Biochemist: The target is a Rieske domain-containing protein from Cohnella: MSEQWNRHEVCAEGELLPGMRKVITIRKQEVVVLNVDGQLYAIQNRCPHMGVPLEYGAVCGTMVPSEPGSHVYGCHNMIIKCPLHGWEYSLESGQNIFALEKVKIRTYKVNVDDNTVYVLTPIR

The starting antibody Fv is: VH: EVQLVESGAEVKKPGSSVKVSCMASGGSSDVDIFSWVRQAPGQGLEWMGGIIILLGVSNYAQKFQGRVTITADASTSTVYMELSSLRSEDTAVYYCARLSLIINEDTSVRYMAVWGQGTTVTVSS VL: QSALTQPASLSGSPGQSITISCSGSSSFVISNPAVSWYQQHPGKAPKLIIYDDDKRPSGVSDRLSGSKSGTTASLTISGLQAEDEADYYCSSHVSSLNSVFGGGTKLTVL

Here is the predicted structure of the unmutated complex.
Amino acid sequence: MSEQWNRHEVCAEGELLPGMRKVITIRKQEVVVLNVDGQLYAIQNRCPHMGVPLEYGAVCGTMVPSEPGSHVYGCHNMIIKCPLHGWEYSLESGQNIFALEKVKIRTYKVNVDDNTVYVLTPIR
Amino acid sequence: EVQLVESGAEVKKPGSSVKVSCMASGGSSDVDIFSWVRQAPGQGLEWMGGIIILLGVSNYAQKFQGRVTITADASTSTVYMELSSLRSEDTAVYYCARLSLIINEDTSVRYMAVWGQGTTVTVSS
Amino acid sequence: QSALTQPASLSGSPGQSITISCSGSSSFVISNPAVSWYQQHPGKAPKLIIYDDDKRPSGVSDRLSGSKSGTTASLTISGLQAEDEADYYCSSHVSSLNSVFGGGTKLTVL
């Protein structure tokens, strides 16, 4: 039995091309919708640290530990950084990448129906 | 508390530019977001654009895109609005406003809590 | 064009109540953003009187109240006084750097 969802219109699909972002407000919460190389993500716009808008954060990968004196770049385009202090969160899960901050960011489901992008929230 | 002090009145010729400053004094909050809002004589309030001082990020209303530039000096808590290619229709009072944010688990509400006294810009030949 | 619609003018008598409406477009209904209200006396800067739909900053009279239902926010001023004669604007933020104002309502107290 599938959950029922409220749909919140964002924009026409052609208005959110790769690299673009749109912000909407859902029940007084700002949600940023990102098109990252054709993949749509929706996250809370408020960074847990000081509330700065994540819409201005860089989308990138991160450096993962490897052999001493070398570094491996991984998770390309799966990470958003807080624009103020550079704290890193997964676009998919909202989890802080290095667990330096115990708070995660809220994520939302995104649907495209009839060339329109929607953010989905659970009923209730 | 926080006060916003704007620069003095300006008289400009068509085709020139004007740069208005807005200095915040008093206690600064976590995120300093400022808006510029203008009001032509007998007209309503019109949002022109805004800036997040600490990030140096600006955004503008479509009507002003290409003519307005909003900048800031974070070290002095001063915001600037520059409007180029002035026309007589740009005669207005220009206000800066500082946004406040309600922060709690489920709310991200913004509003213009503090306003400057306004800067009159007159464009005449 | 404005996404927030207000009546251009309203009038009322001293001691009465008046309500100023602020109607959003269909996109405002879907997003349901918070509304703020600003009062502006002639020659003066706007002043915040209501935020988050119905909250008053300290120093704002309890004669002024805000509400929101469906697509419409409302500002109610009870016990009208001469000093309530002013222009009133509703406003909302779509994002941190994107804001809109209603067209404004001139309130006359007769």

Where do they meet?

Structural biologist: Mostly on target loops, around Lys28, Arg46, Met50 to Pro53 and Leu84, plus strand residue Glu30 and helical Tyr56. Numbering is sequential along each chain. All structures and binding changes are computed predictions, not measurements. Each mutant is compared with the reference, the best design so far.

Biochemist: Should I expect VH I52V with E105Y to change binding?

Structural biologist: Yes, it is predicted to be far worse. Ile52 rests against the target's Pro53 and Tyr56, and Glu105 makes a backbone hydrogen bond with Arg46. The mutant has no reliable placement, so the cause is unclear.

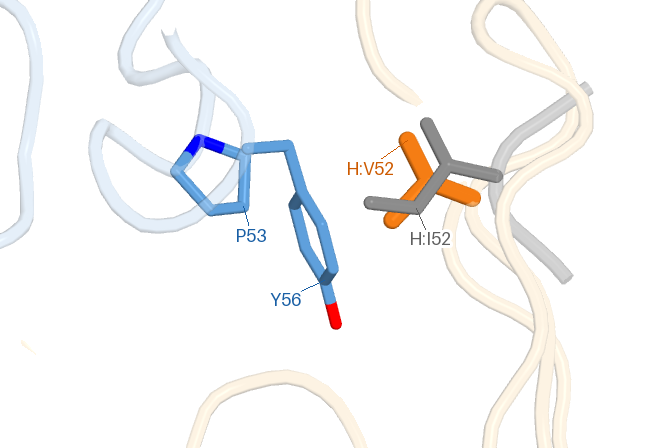
VH I52V near target Pro53 and Tyr56, with the old side chain gray, the new orange and the target blue. Only one of the repeated predictions is pictured each time, with dashes for its possible hydrogen bonds; only those that persist from model to model count as bonds in the text.

Biochemist: How does VH D106A and S108R with VL V94N rank?

Structural biologist: Far below the reference in prediction, again without a dependable pose. Asp106 is peripheral, but Ser108 and Val94 make backbone hydrogen bonds with target Lys28 and Thr25. An arginine near Lys28 might be repelled.

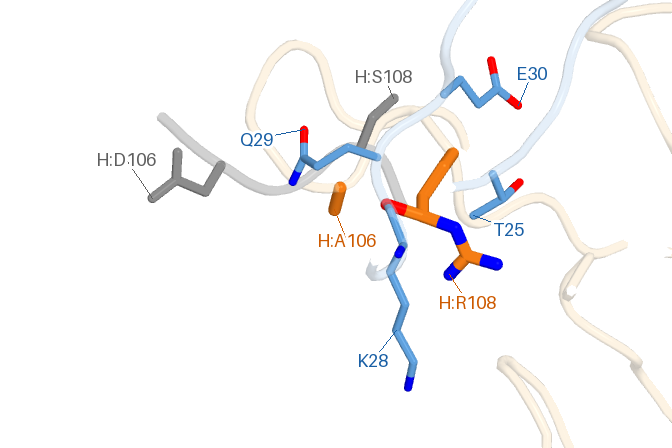
VH S108R and D106A near target Thr25, Lys28, Gln29 and Glu30.

Biochemist: Tell me what VH V31W with S108T does to affinity.

Structural biologist: Raises it, as modelled, making this the reference. In CDR-H1, valine reaches only target Val52; tryptophan covers Gly51 to Pro53 and hydrogen-bonds to Met50's backbone. Thr108 keeps the Lys28 bond and adds contact with Glu30. Either swap could contribute.

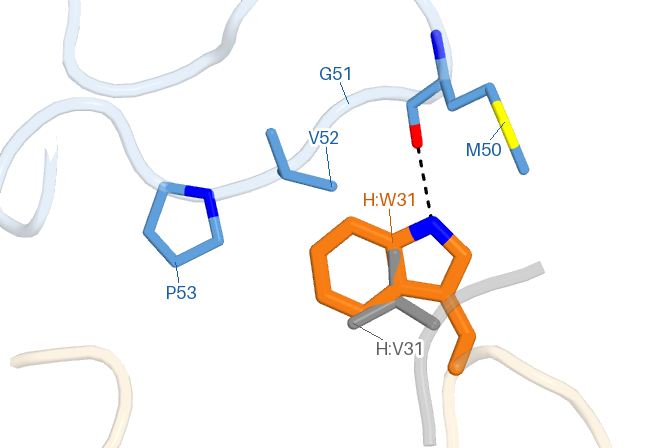
VH V31W beside target Met50 to Pro53.

Biochemist: Consider VH V57R with VL D53Y. Do they raise, lower or preserve binding?

Structural biologist: They lower predicted binding sharply, leaving the pose uncertain. Val57 lies against target Tyr56, while Asp53 forms a salt bridge with Lys28 that neutral tyrosine cannot.

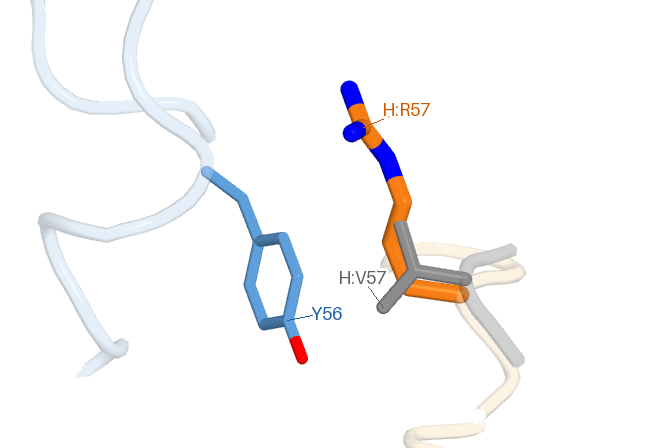
VH V57R near target Tyr56.

Biochemist: Does VH W31F with E105H do anything?

Structural biologist: Yes, it weakens computed binding. Phenylalanine keeps target Val52 and Pro53, but loses Gly51 and, lacking the indole NH, the Met50 bond. His105 gains a backbone bond with Arg46 as VH Asn104 loses one.

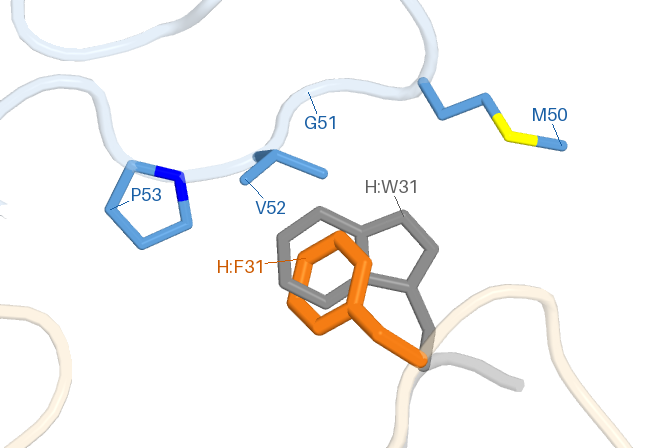
VH W31F beside target Met50 to Pro53.

Biochemist: What's VH I52V with T108E likely to do?

Structural biologist: Likely diminish binding greatly; no convincing complex emerges. Valine shortens the side chain facing target Pro53 and Tyr56, and glutamate puts negative charge where threonine meets Glu30.

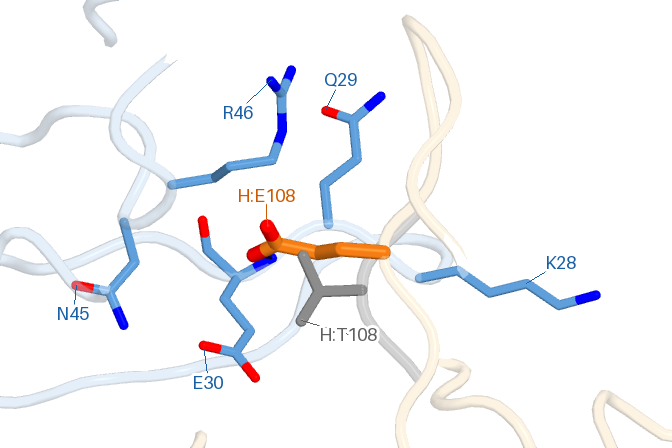
VH T108E near target Lys28 to Glu30, Asn45 and Arg46.

Biochemist: Should VH L54I with D106E leave binding intact?

Structural biologist: About intact, by prediction, so the reference stays. Both are conservative: isoleucine still meets target Leu84, and glutamate, like aspartate, only skims Arg27 to Gln29.

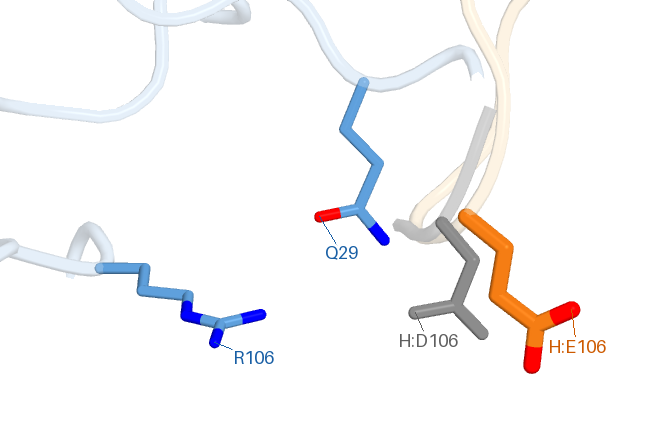
VH D106E near target Gln29 and Arg106.

Biochemist: Where does VH V57N with R110Y rank?

Structural biologist: Roughly level in prediction, and it isn't kept. Asn57 retains target Tyr56. Tyr110 trades the Glu30 salt bridge for a hydrogen bond and close contact, which may compensate.

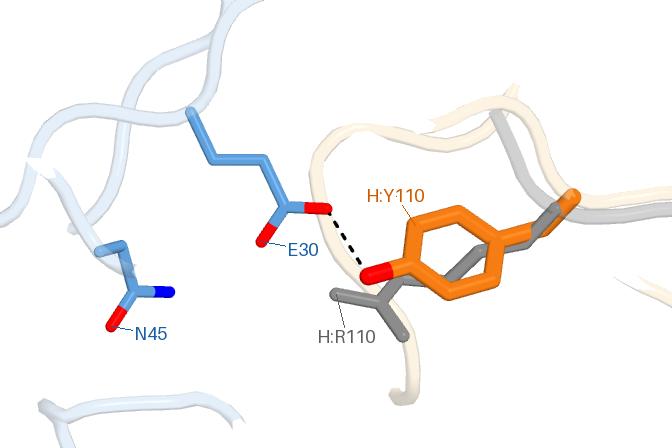
VH R110Y near target Glu30 and Asn45.

Biochemist: What does VH L55R with VL D52Y and S95R do to affinity?

Structural biologist: Lowers it steeply in the prediction, with no trustworthy pose. Arginines replace Leu55, among the target's nonpolar Pro53, Pro83 and Leu84, and Ser95, beside Val23. Asp52's salt bridge to Lys28 goes too. Any of these could hurt.

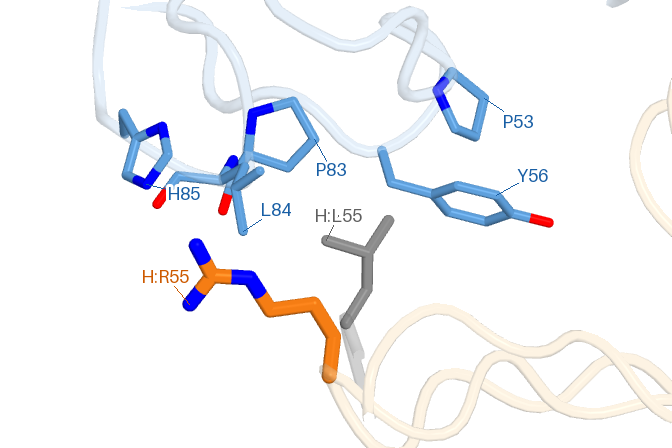
VH L55R, laid onto the reference's pose, near target Pro53, Tyr56 and Pro83 to His85.

Biochemist: Consider VH W31V and T108S with VL I30E.

Structural biologist: They lower expected binding. Val31 merely brushes target Met50 and Val52. Ser108 keeps threonine's contacts, and VL position 30 goes from marginal contact to nothing steady, so I suspect the missing tryptophan.

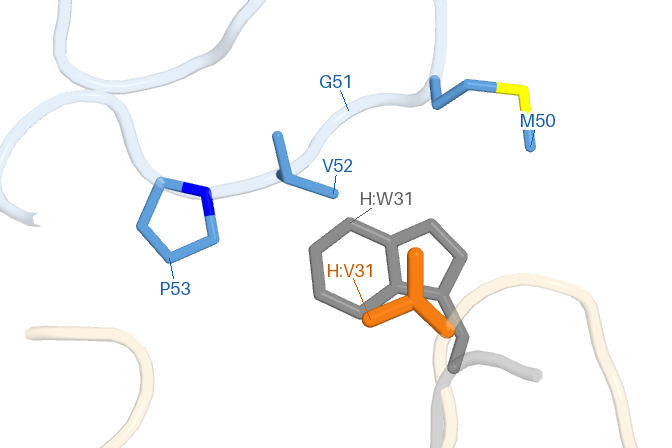
VH W31V beside target Met50 to Pro53.

Biochemist: Does VH W31V with L55V matter?

Structural biologist: Yes, modelled binding weakens. Val55 holds target Pro83 but loses Pro53 and Leu84, and Val31 again hardly reaches. Every mutant giving up Trp31 falls behind, though each carries other swaps.

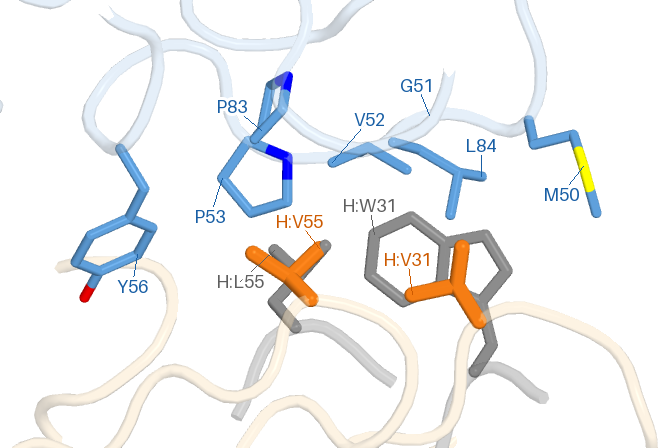
VH W31V and L55V near target Met50 to Pro53, Tyr56, Pro83 and Leu84.

Biochemist: What's VH I103Q with VL N32G likely to do?

Structural biologist: Likely enhance binding, and both carry forward. In CDR-H3, glutamine keeps isoleucine's contact with target Arg46 and adds a hydrogen bond to Gly51's backbone. In CDR-L1, where asparagine only grazes Lys28, glycine bonds to it backbone to backbone, perhaps thanks to its flexibility.

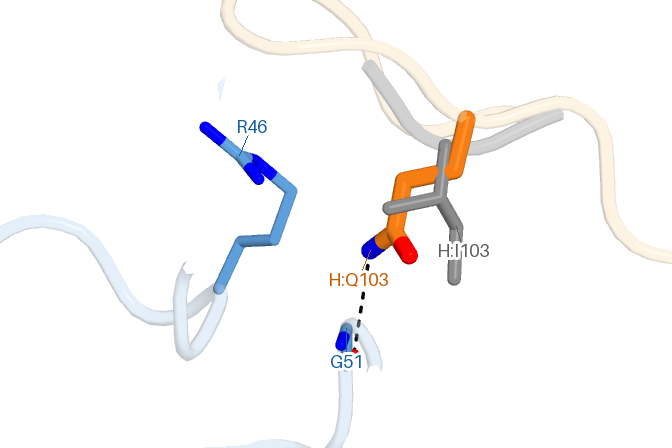
VH I103Q beside target Arg46 and Gly51.

Biochemist: Should I expect VH I52V with VL S95F to change binding?

Structural biologist: Yes, much for the worse in prediction. Phe95 meets target Val23 as serine does, but Val52 in VH loses Pro53 and scarcely reaches Tyr56. All the I52V mutants fare badly, suggesting isoleucine's extra carbon matters, though that swap never appears alone.

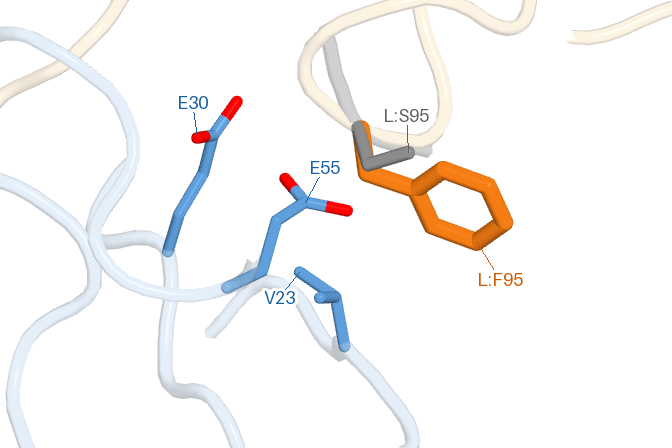
VL S95F near target Val23, Glu30 and Glu55.

Biochemist: How would you rank VH D32P and L54A with VL V94R?

Structural biologist: Above the reference in prediction, so all three stay. The contacts explain little: VH position 32 makes no steady contact either way, Ala54 largely relinquishes target Leu84, and Arg94, like valine, only skims Val23. VL Ser96 does gain a backbone bond with Glu55.

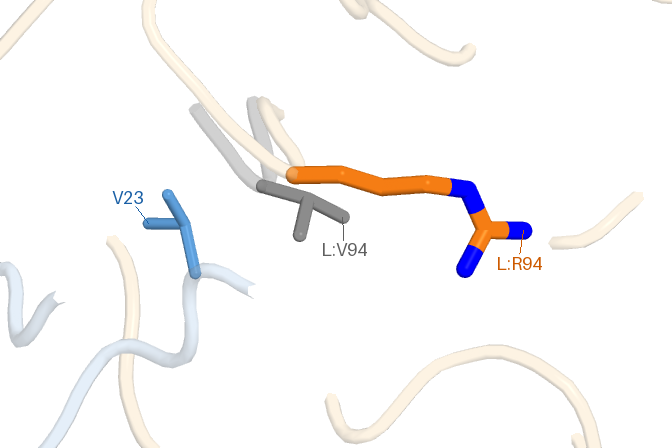
VL V94R near target Val23.

Biochemist: Tell me what VH R110I with VL G32F does to affinity.

Structural biologist: Lowers it substantially, as computed. Isoleucine loses the salt bridge to target Glu30 and, unlike tyrosine, cannot hydrogen-bond instead. Phe32 loses glycine's backbone bond with Lys28.

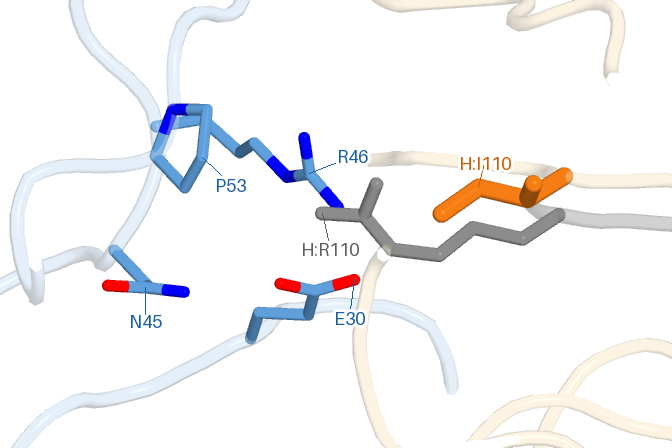
VH R110I near target Glu30, Asn45, Arg46 and Pro53.

Biochemist: Consider VH A54W, N104E and T107W.

Structural biologist: They lower predicted binding heavily. Glu104 loses asparagine's backbone bond with target Arg46, despite the complementary charge. Trp54 only grazes Met50 and Leu84, and Trp107 adds Gln29 to threonine's Lys28 contact, apparently without compensating.

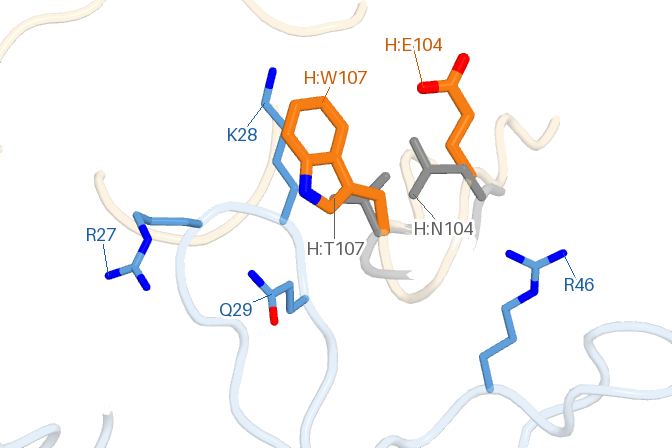
VH T107W and N104E near target Arg27 to Gln29 and Arg46.

Biochemist: Which design is best overall?

Structural biologist: The one carrying VH V31W, D32P, L54A, I103Q and S108T with VL N32G and V94R. It has a confidently modelled interface and is predicted to bind far better than the start: VH: EVQLVESGAEVKKPGSSVKVSCMASGGSSDWPIFSWVRQAPGQGLEWMGGIIIALGVSNYAQKFQGRVTITADASTSTVYMELSSLRSEDTAVYYCARLSLIQNEDTTVRYMAVWGQGTTVTVSS VL: QSALTQPASLSGSPGQSITISCSGSSSFVISGPAVSWYQQHPGKAPKLIIYDDDKRPSGVSDRLSGSKSGTTASLTISGLQAEDEADYYCSSHRSSLNSVFGGGTKLTVL

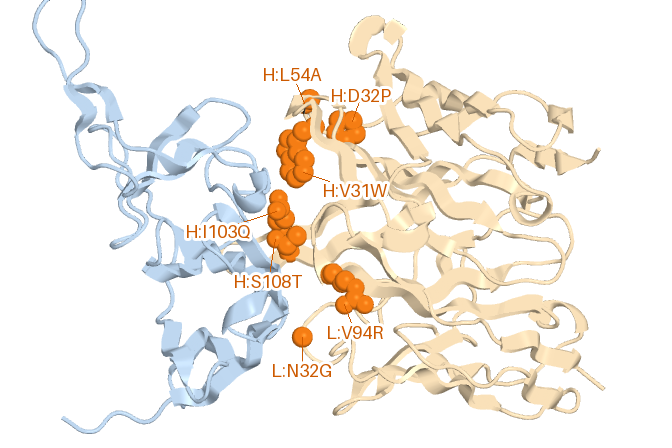
The final complex, target pale blue and binder pale orange, with changed side chains as orange spheres.

Biochemist: So what does this target want?

Structural biologist: The predictions favor covering its nonpolar patch with VH Trp31 over Met50 to Pro53, Ile52 against Pro53 and Tyr56, and Leu55 against Pro83 and Leu84. Around target Lys28, they favor acidic VL Asp52 and Asp53, with small VL Gly32 and VH Thr108 pairing to its backbone. Glu30 suits a hydrogen-bond donor at VH 110, arginine or tyrosine, while the neutral amides VH Gln103 and Asn104 serve Gly51 and Arg46.

Since swaps always come in groups, these preferences are inferences. They argue against shrinking VH 31, 52 or 55, removing Lys28's acidic partners, and putting long, charged side chains at VH 55 or 108.